# Nanobody mutations against a DUF3331 protein

The target is a DUF3331 domain-containing protein from Burkholderiaceae.

Target sequence: MPNLPTPSRLSVVEKLSSTTISVRWSDPCMGRYESQIWGLGSAPSDAVCALSGEAIHRGDPIFRPRVSRTYAPVNRHRMILASVVACALEEASC

Starting nanobody, numbered sequentially along the chain: DVQLQESGGGLVQAGGSLRLSCAASGSLSDFNSVGWWRQAPGKEREFVARILLSGSTGLADSVKGRFTISIDSAENTLALQMNRLKPEDTAVYYCFAFSETMYWGQGTQVTVSS

In silico complex, binder last:
């Protein structure tokens, strides 16, 4: 691969309810979701916020992709801090 | 991989100002988040400021009102304007760019003397 791959992109599109958001996610190698549903929950372990790169500690309020018995998206383990989601939706300084 | 290079660090008296810059080998606007972390001696690296792809900014509580983060798209540089500096702002400041992978610069020393 002579060129570095384009980094994956992730953005919060809109708030759908008090506990759900829609997210656009694209990866040049893995495909894209134009309007993927993410749900509010608590972080099951320490991680890194997929949108901001900030630390996530176990128990922190986060959003992550919804999964079902017949659907497990490639980005299902990604999490975004709920505080970062609020900031992204307001397009304001946090 | 993107390469990040910080500049603008140095020694400054308390109450003074510094402007840090970060130049990138790839477009900064392609990342979900770009920003700054810092690490003081004997402490864990701590978040300072970031800009999301949407343009939304976030700053740590300890620097709100004193620091401002910005991107110059034409120059492809990230800047951190630091005003009313305090001795507790003394740290190595790291530029970062993030989309699943965290890319770090090498860091620039900021020292605030009393």
């Amino acid at each position: 691969m002579p060129n570095l791959p384009t980094p994956s992109r992730l953005s919060v599109v809109e708030k759908l309810s008090s506990t759900t958001i829609s997210v656009r996610w694209s990866d040049p190698c893995m495909g894209r979701y134009e309007s993927q549903i993410w749900g509010l929950g608590s972080a099951p372990s320490d991680a890194v916020c997929a949108l901001s790169g900030e630390a996530i500690h176990r128990g922190d309020p986060i959003f992550r992709p919804r999964v079902s018995r017949t659907y497990a998206p490639v980005n299902r383990h990604r999490m975004i801090l709920a505080s970062v989601v609020a900031c992204a939706l307001e397009e304001a300084s946090c | 991989d993107v390469q990040l290079q910080e500049s603008g660090g140095g020694l400054v008296q308390a109450g003074g100002s510094l402007r840090l810059s970060c130049a990138a080998s790839g477009s900064l606007s392609d990342f979900n988040s770009v920003g700054w972390w810092r690490q003081a001696p004997g402490k864990e690296r701590e978040f300072v400021a970031r800009i999301l792809l949407s343009g939304s900014t976030g700053l740590a509580d300890s620097v709100k009102g004193r620091f401002t983060i910005s991107i110059d798209s034409a120059e492809n540089t990230l800047a951190l304007q630091m005003n009313r500096l305090k001795p507790e702002d003394t740290a190595v400041y790291y530029c970062f760019a993030f989309s699943e992978t965290m890319y770090w610069g090498q860091g620039t020393q900021v020292t605030v003397s009393s």

Every structure and effect described here is a computed prediction, and none comes from measurement.

## R50->N/L53->E

What happens when these CDR2 mutations enter the starting nanobody, our first parent?

Prediction: The mutant is predicted to bind worse. In the parent, R50 forms a salt bridge with target E54 and L53 lies against target R9. Neutral asparagine cannot keep that bridge, but the model finds no reliable pose, and either mutation could be responsible.

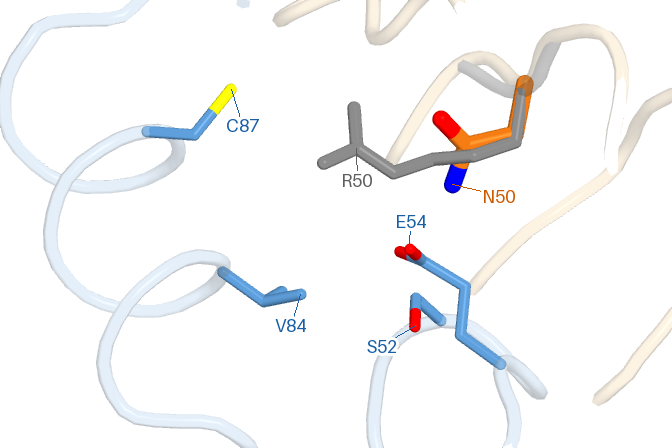
R50->N is overlaid on the parent's pose near target S52, E54, V84 and C87, with the old side chain gray, the new one orange and target residues blue. Each close-up shows one of several predicted models, with close polar atoms joined by dashes; a bond that most other predictions lack is treated as absent in the text.

## R50->N/E100->W

How does R50->N fare alongside tryptophan in CDR3?

Prediction: Predicted binding is reduced. Binder E100 touches target S8 and pairs with target R78, although it also lies near the like charge of target D27. The mutant gives up the charges at both 50 and 100, and its placement is too uncertain to reveal new contacts.

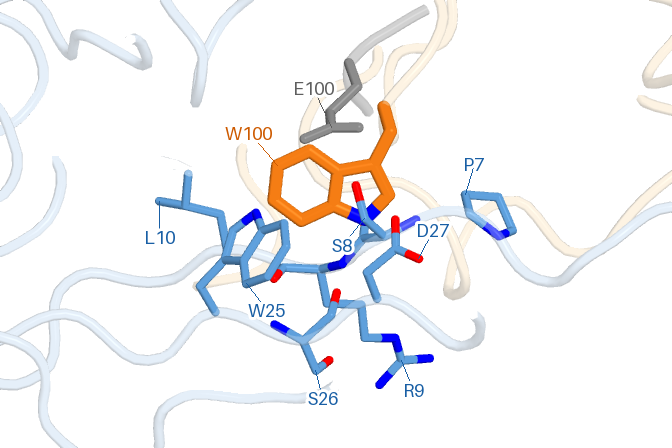
E100->W is overlaid on the parent's pose near target S8, W25 and D27.

## T57->F

What does an aromatic ring do at CDR2 position 57?

Prediction: It is predicted to be tolerated. Binder T57 makes a backbone-to-backbone hydrogen bond with target C94, whereas F57 only grazes target C87, A92, S93 and C94. The ring seems to find little to grip, and the parent keeps T57.

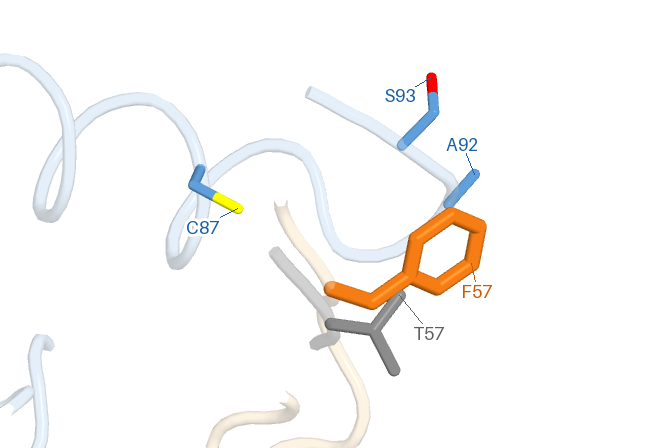
T57->F is shown with target C87, A92 and S93.

## L53->R

What follows from a positive charge at CDR2 position 53?

Prediction: Predicted binding is essentially unchanged, so L53 stays. Like leucine, the new arginine rests against target R9, but now like charges are close together. Contact along its long side chain may offset the repulsion.

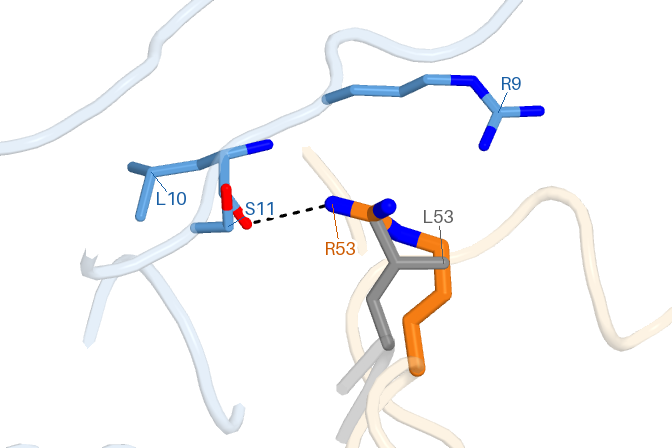
L53->R is shown with target R9, L10 and S11.

## S99->H

How does histidine fare at CDR3 position 99?

Prediction: This mutation is predicted to be damaging. The parent's small serine sits against target P7, and a rigid ring may be hard to fit there. The mutant has no dependable pose with which to check that idea.

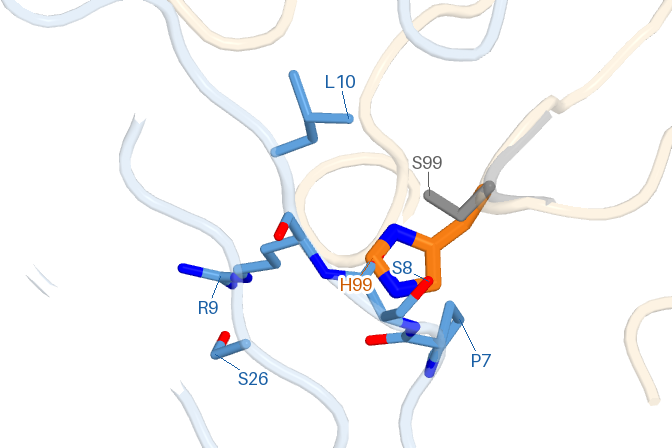
S99->H is overlaid on the parent's pose near target P7, S8 and R9.

## S99->N/E100->D

What if these CDR3 neighbors become asparagine and aspartate?

Prediction: The pair is predicted to be tolerated, without displacing the parent. Binder N99 preserves the contact with target P7, so this site accepts something a little larger than serine. The shorter D100 retains the salt bridge to target R78 and hydrogen-bonds to target S8.

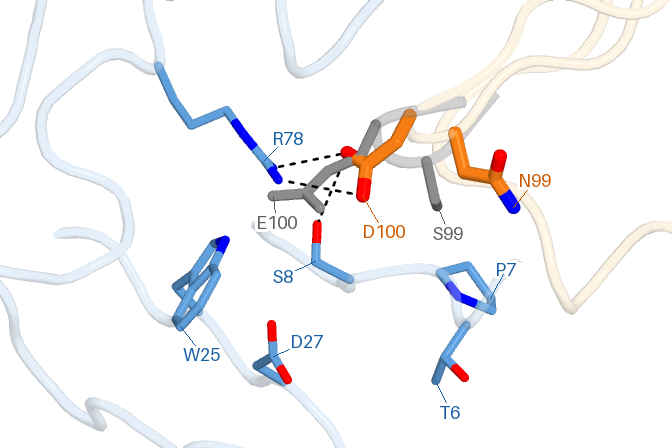
S99->N/E100->D is shown with target P7, S8, D27 and R78.

## N32->E/F96->H

What comes of changing CDR1 and CDR3 together?

Prediction: By the model, the mutant is less likely to bind. Binder N32 hydrogen-bonds to the backbone of target L10 and touches target L51, while F96 just brushes target S52. Glutamate lacks asparagine's hydrogen-bond donor, which may matter, but no convincing complex emerges and the mutations cannot be separated.

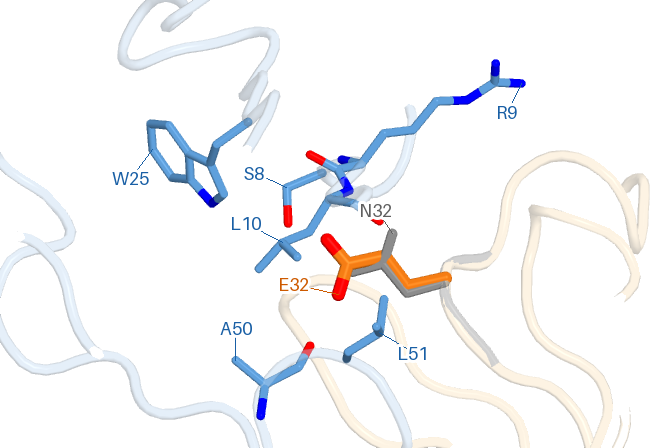
N32->E is overlaid on the parent's pose near target L10, A50 and L51.

## S56->E/S99->I

What happens when serines in CDR2 and CDR3 both grow?

Prediction: The mutant is predicted to bind worse. Binder S56 touches target C87 and hydrogen-bonds to its backbone, and S99 meets target P7. Glutamate might be repelled by nearby target E90, or branched isoleucine might crowd P7; the pose is too uncertain to tell.

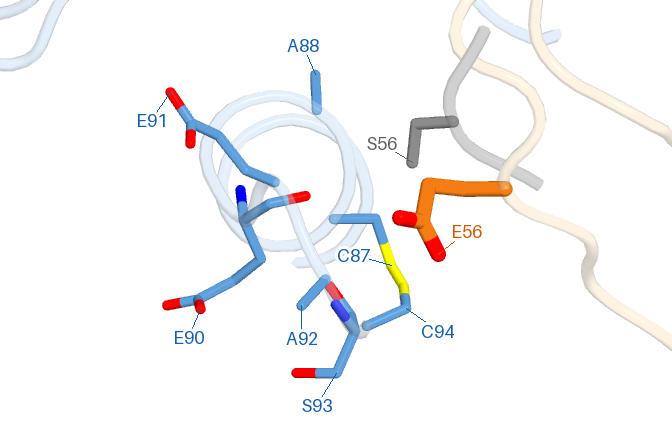
S56->E is shown with target C87, A88, E90 and E91.

## R50->N/T57->L

How does R50->N behave with leucine further along CDR2?

Prediction: The combination is predicted to be damaging, and it yields no trustworthy pose. Binder T57 bonds to target C94 through its backbone and has already tolerated phenylalanine. Suspicion therefore falls mainly on losing R50's salt bridge to target E54.

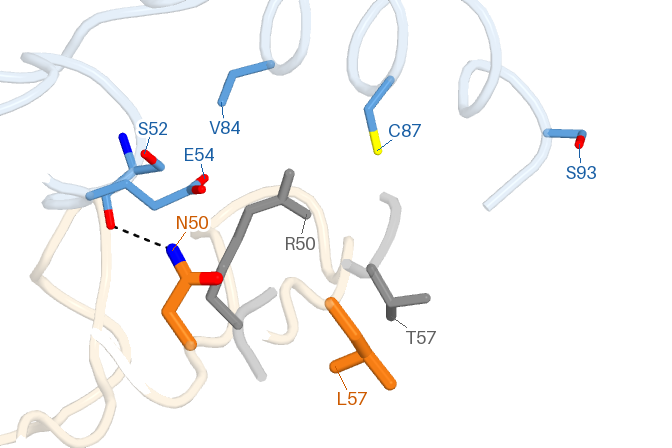
R50->N/T57->L is shown with target E54, V84, C87 and S93.

## R50->N/L52->F

And if R50->N accompanies a ring at CDR2 position 52?

Prediction: Predicted binding is reduced. Binder L52 nestles against target L51, S52, V84 and A88, a mostly hydrophobic patch. The mutant's placement is unresolved, so any cost of the ring is unknown. Every mutant containing R50->N has scored below the parent, suggesting that the arginine matters.

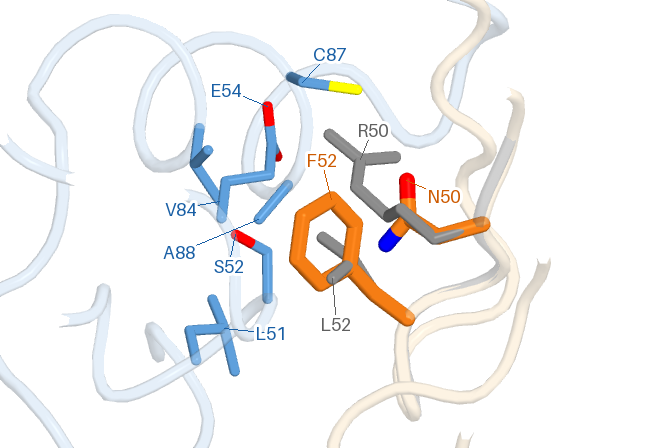
R50->N/L52->F is overlaid on the parent's pose near target L51, E54, V84 and A88.

## M102->R

What does arginine do at CDR3 position 102?

Prediction: Predicted binding is greatly improved, and this mutant becomes the parent. Methionine simply rests on target G53, whereas arginine, rich in hydrogen-bond donors, bonds to its backbone. Binder W37 also gains contact with target E54, and F96 with target G53. The new bond plausibly draws this face of the nanobody closer to the target.

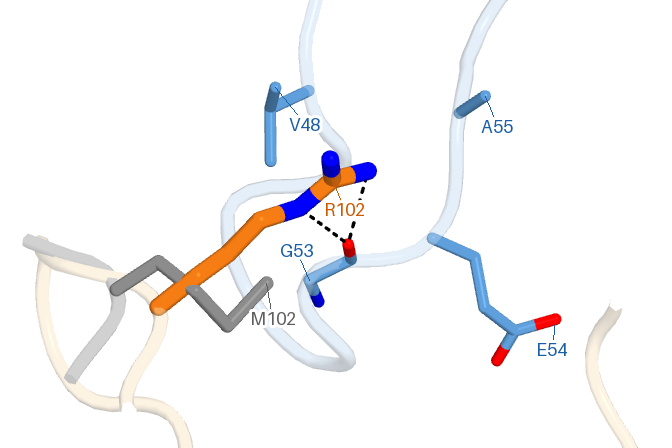
M102->R is shown with target V48, G53, E54 and A55.

## L59->F/E100->G

With R102 in place, how do phenylalanine in CDR2 and glycine in CDR3 fare?

Prediction: The pair is predicted to be advantageous, and both mutations carry forward. In this parent, L59 has a backbone hydrogen bond with target C94, which F59 hardly reaches. G100 gives up glutamate's interactions with target S8 and R78, but also its closeness to the negative target D27.

Binder S99 gains a hydrogen bond to the backbone of target S8, while F98 loses contact with target C49. Less repulsion or a more flexible loop could help, though neither mutation is tested alone.

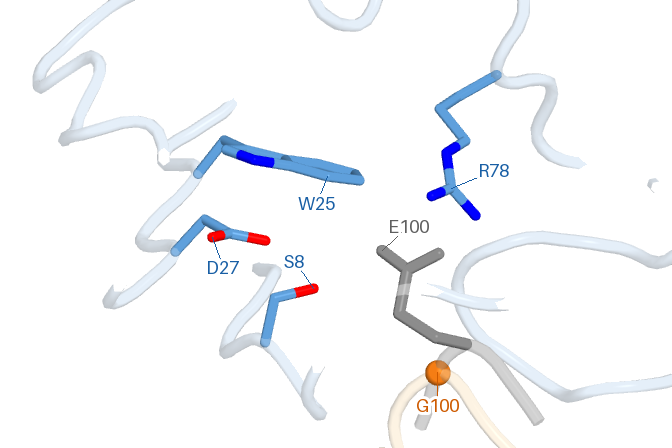
E100->G is shown with target S8, W25, D27 and R78.

## L52->F/F98->L

What if leucine and phenylalanine trade places between CDR2 and CDR3?

Prediction: The mutant is predicted to bind far worse. F52 reaches the same target residues as L52 now does: L51, V84, C87 and A88. L98 keeps target L51, S52 and G53 but no longer covers V48 and A50.

The pose shifts, and binder N32, S33 and R50 lose their packing against target L51, S52 and E54, respectively. The broad ring at 98 may be an anchor, although extra bulk at 52 could also move the nanobody.

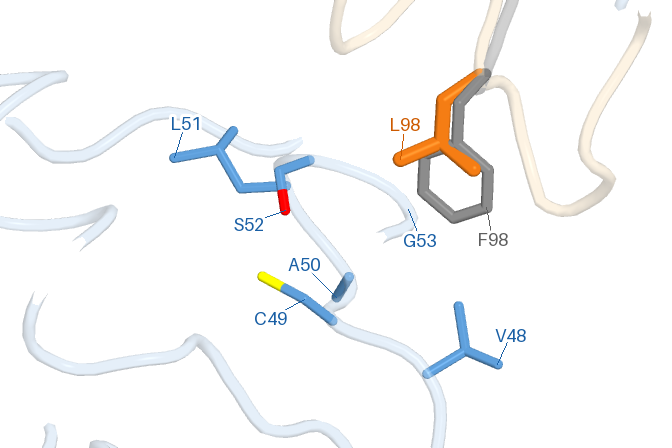
F98->L is shown with target V48, A50, L51, S52 and G53.

## R50->Q/L53->F

What do glutamine and phenylalanine do at these CDR2 positions?

Prediction: Predicted binding is sharply reduced. Q50 loses arginine's packing and salt bridge with target E54 and touches target C94 instead. Binder framework residue F47 likewise moves from E54 to C94, and binder K64 gains a hydrogen bond to target S93. F53 makes no lasting contact, where L53 skimmed target R9. The missing salt bridge is the likelier cause.

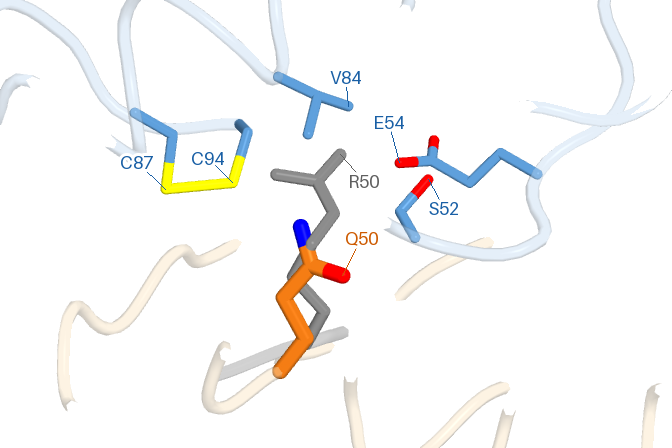
R50->Q is shown with target S52, E54, V84, C87 and C94.

## R50->F

What happens when CDR2 position 50 alone becomes aromatic?

Prediction: By the model, this mutant is much less likely to bind. F50 trades the salt bridge with target E54 for contact with target S52, V84 and C87. Binder S33 and L53 gain interactions, but N32, L52 and S56 lose packing against target L51, V84 and C87, respectively. This single mutation gives the clearest evidence that hydrophobic contact is a poor substitute for R50's charge pairing.

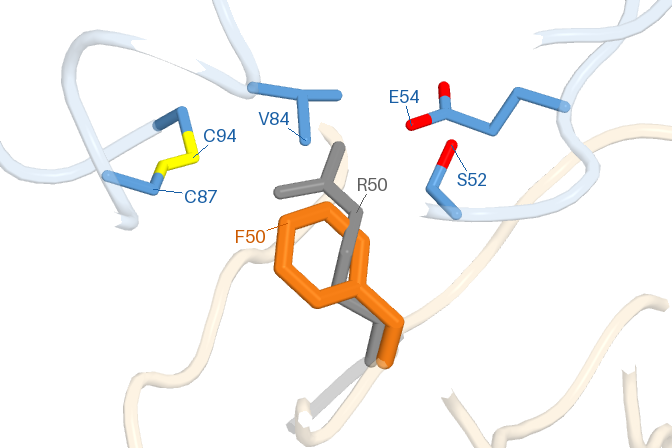
R50->F is shown with target S52, E54, V84 and C87.

## S56->R/Y103->N

How do arginine in CDR2 and asparagine in CDR3 fare together?

Prediction: Predicted binding is about unchanged, and the parent stays. R56 gives up serine's hydrogen bond to the backbone of target C87, but lies along target C87, A88 and E90 and forms a salt bridge with E90. Neither residue at binder position 103 steadily touches the target. Binder D30 gains a salt bridge with target R9, while R102 loses contact with target V48, so gains and losses may cancel.

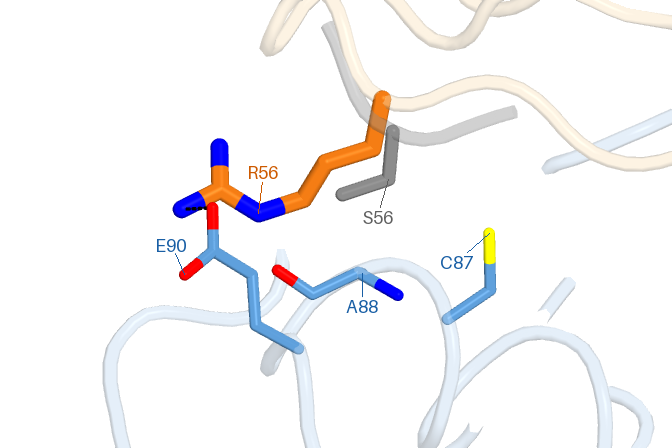
S56->R is shown with target C87, A88 and E90.

## L53->Y/S56->A

What follows from tyrosine and alanine in CDR2?

Prediction: The mutant is predicted to bind better and becomes the parent. Where L53 only skimmed target R9, Y53 lies against target S11 and L51 and hydrogen-bonds to the backbone of target V12. A56 still touches target C87 but lacks serine's hydrogen bond.

Tyrosine's hydroxyl may hold the ring in place, since F53 found no steady contact. However, F53 came with R50->Q, and the contribution of A56 is not isolated.

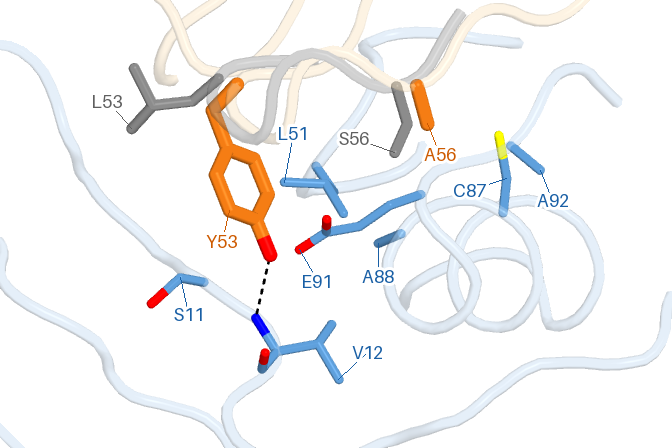
L53->Y/S56->A is shown with target S11, V12, L51 and C87.

## What the target wants

The best design carries L53->Y/S56->A/L59->F/E100->G/M102->R. It is predicted to bind far better than the starting nanobody, with a confidently modelled interface.

Final sequence: DVQLQESGGGLVQAGGSLRLSCAASGSLSDFNSVGWWRQAPGKEREFVARILYSGATGFADSVKGRFTISIDSAENTLALQMNRLKPEDTAVYYCFAFSGTRYWGQGTQVTVSS

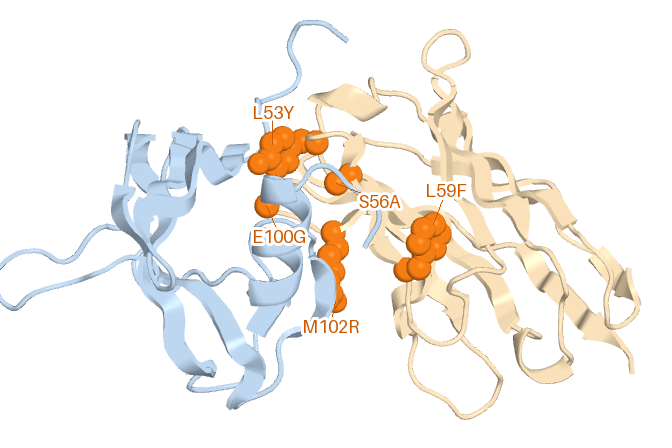
The whole final complex is shown with the target pale blue, the binder pale orange and the side chains that differ from the start as orange spheres.

The predictions favor a binder built around the target stretch from V48 to E54. Binder R50 supplies a positive partner for target E54, supported by framework W37 and F47. A broad aromatic at binder position 98 covers target V48 and A50 through G53. Arginine at 102, the only mutation shown to help on its own, hydrogen-bonds to the backbone of target G53. Binder N32, S33 and F96 add contacts along this stretch.

Beside it, the predictions favor leucine at binder position 52 against the target helix bearing V84, C87 and A88. Tyrosine at 53 reaches the target strand at S11 and V12, and position 56 accepts serine, alanine or arginine. Serine or asparagine suits binder position 99, near target P7 and S8, and position 100 needs no charge.

The predictions argue most strongly against replacing binder R50 or making the swap L52->F/F98->L. Histidine at binder position 99 is also disfavored. Glutamate at 32, 53 or 56 and isoleucine at 99 deserve caution, though each is tested only alongside another mutation.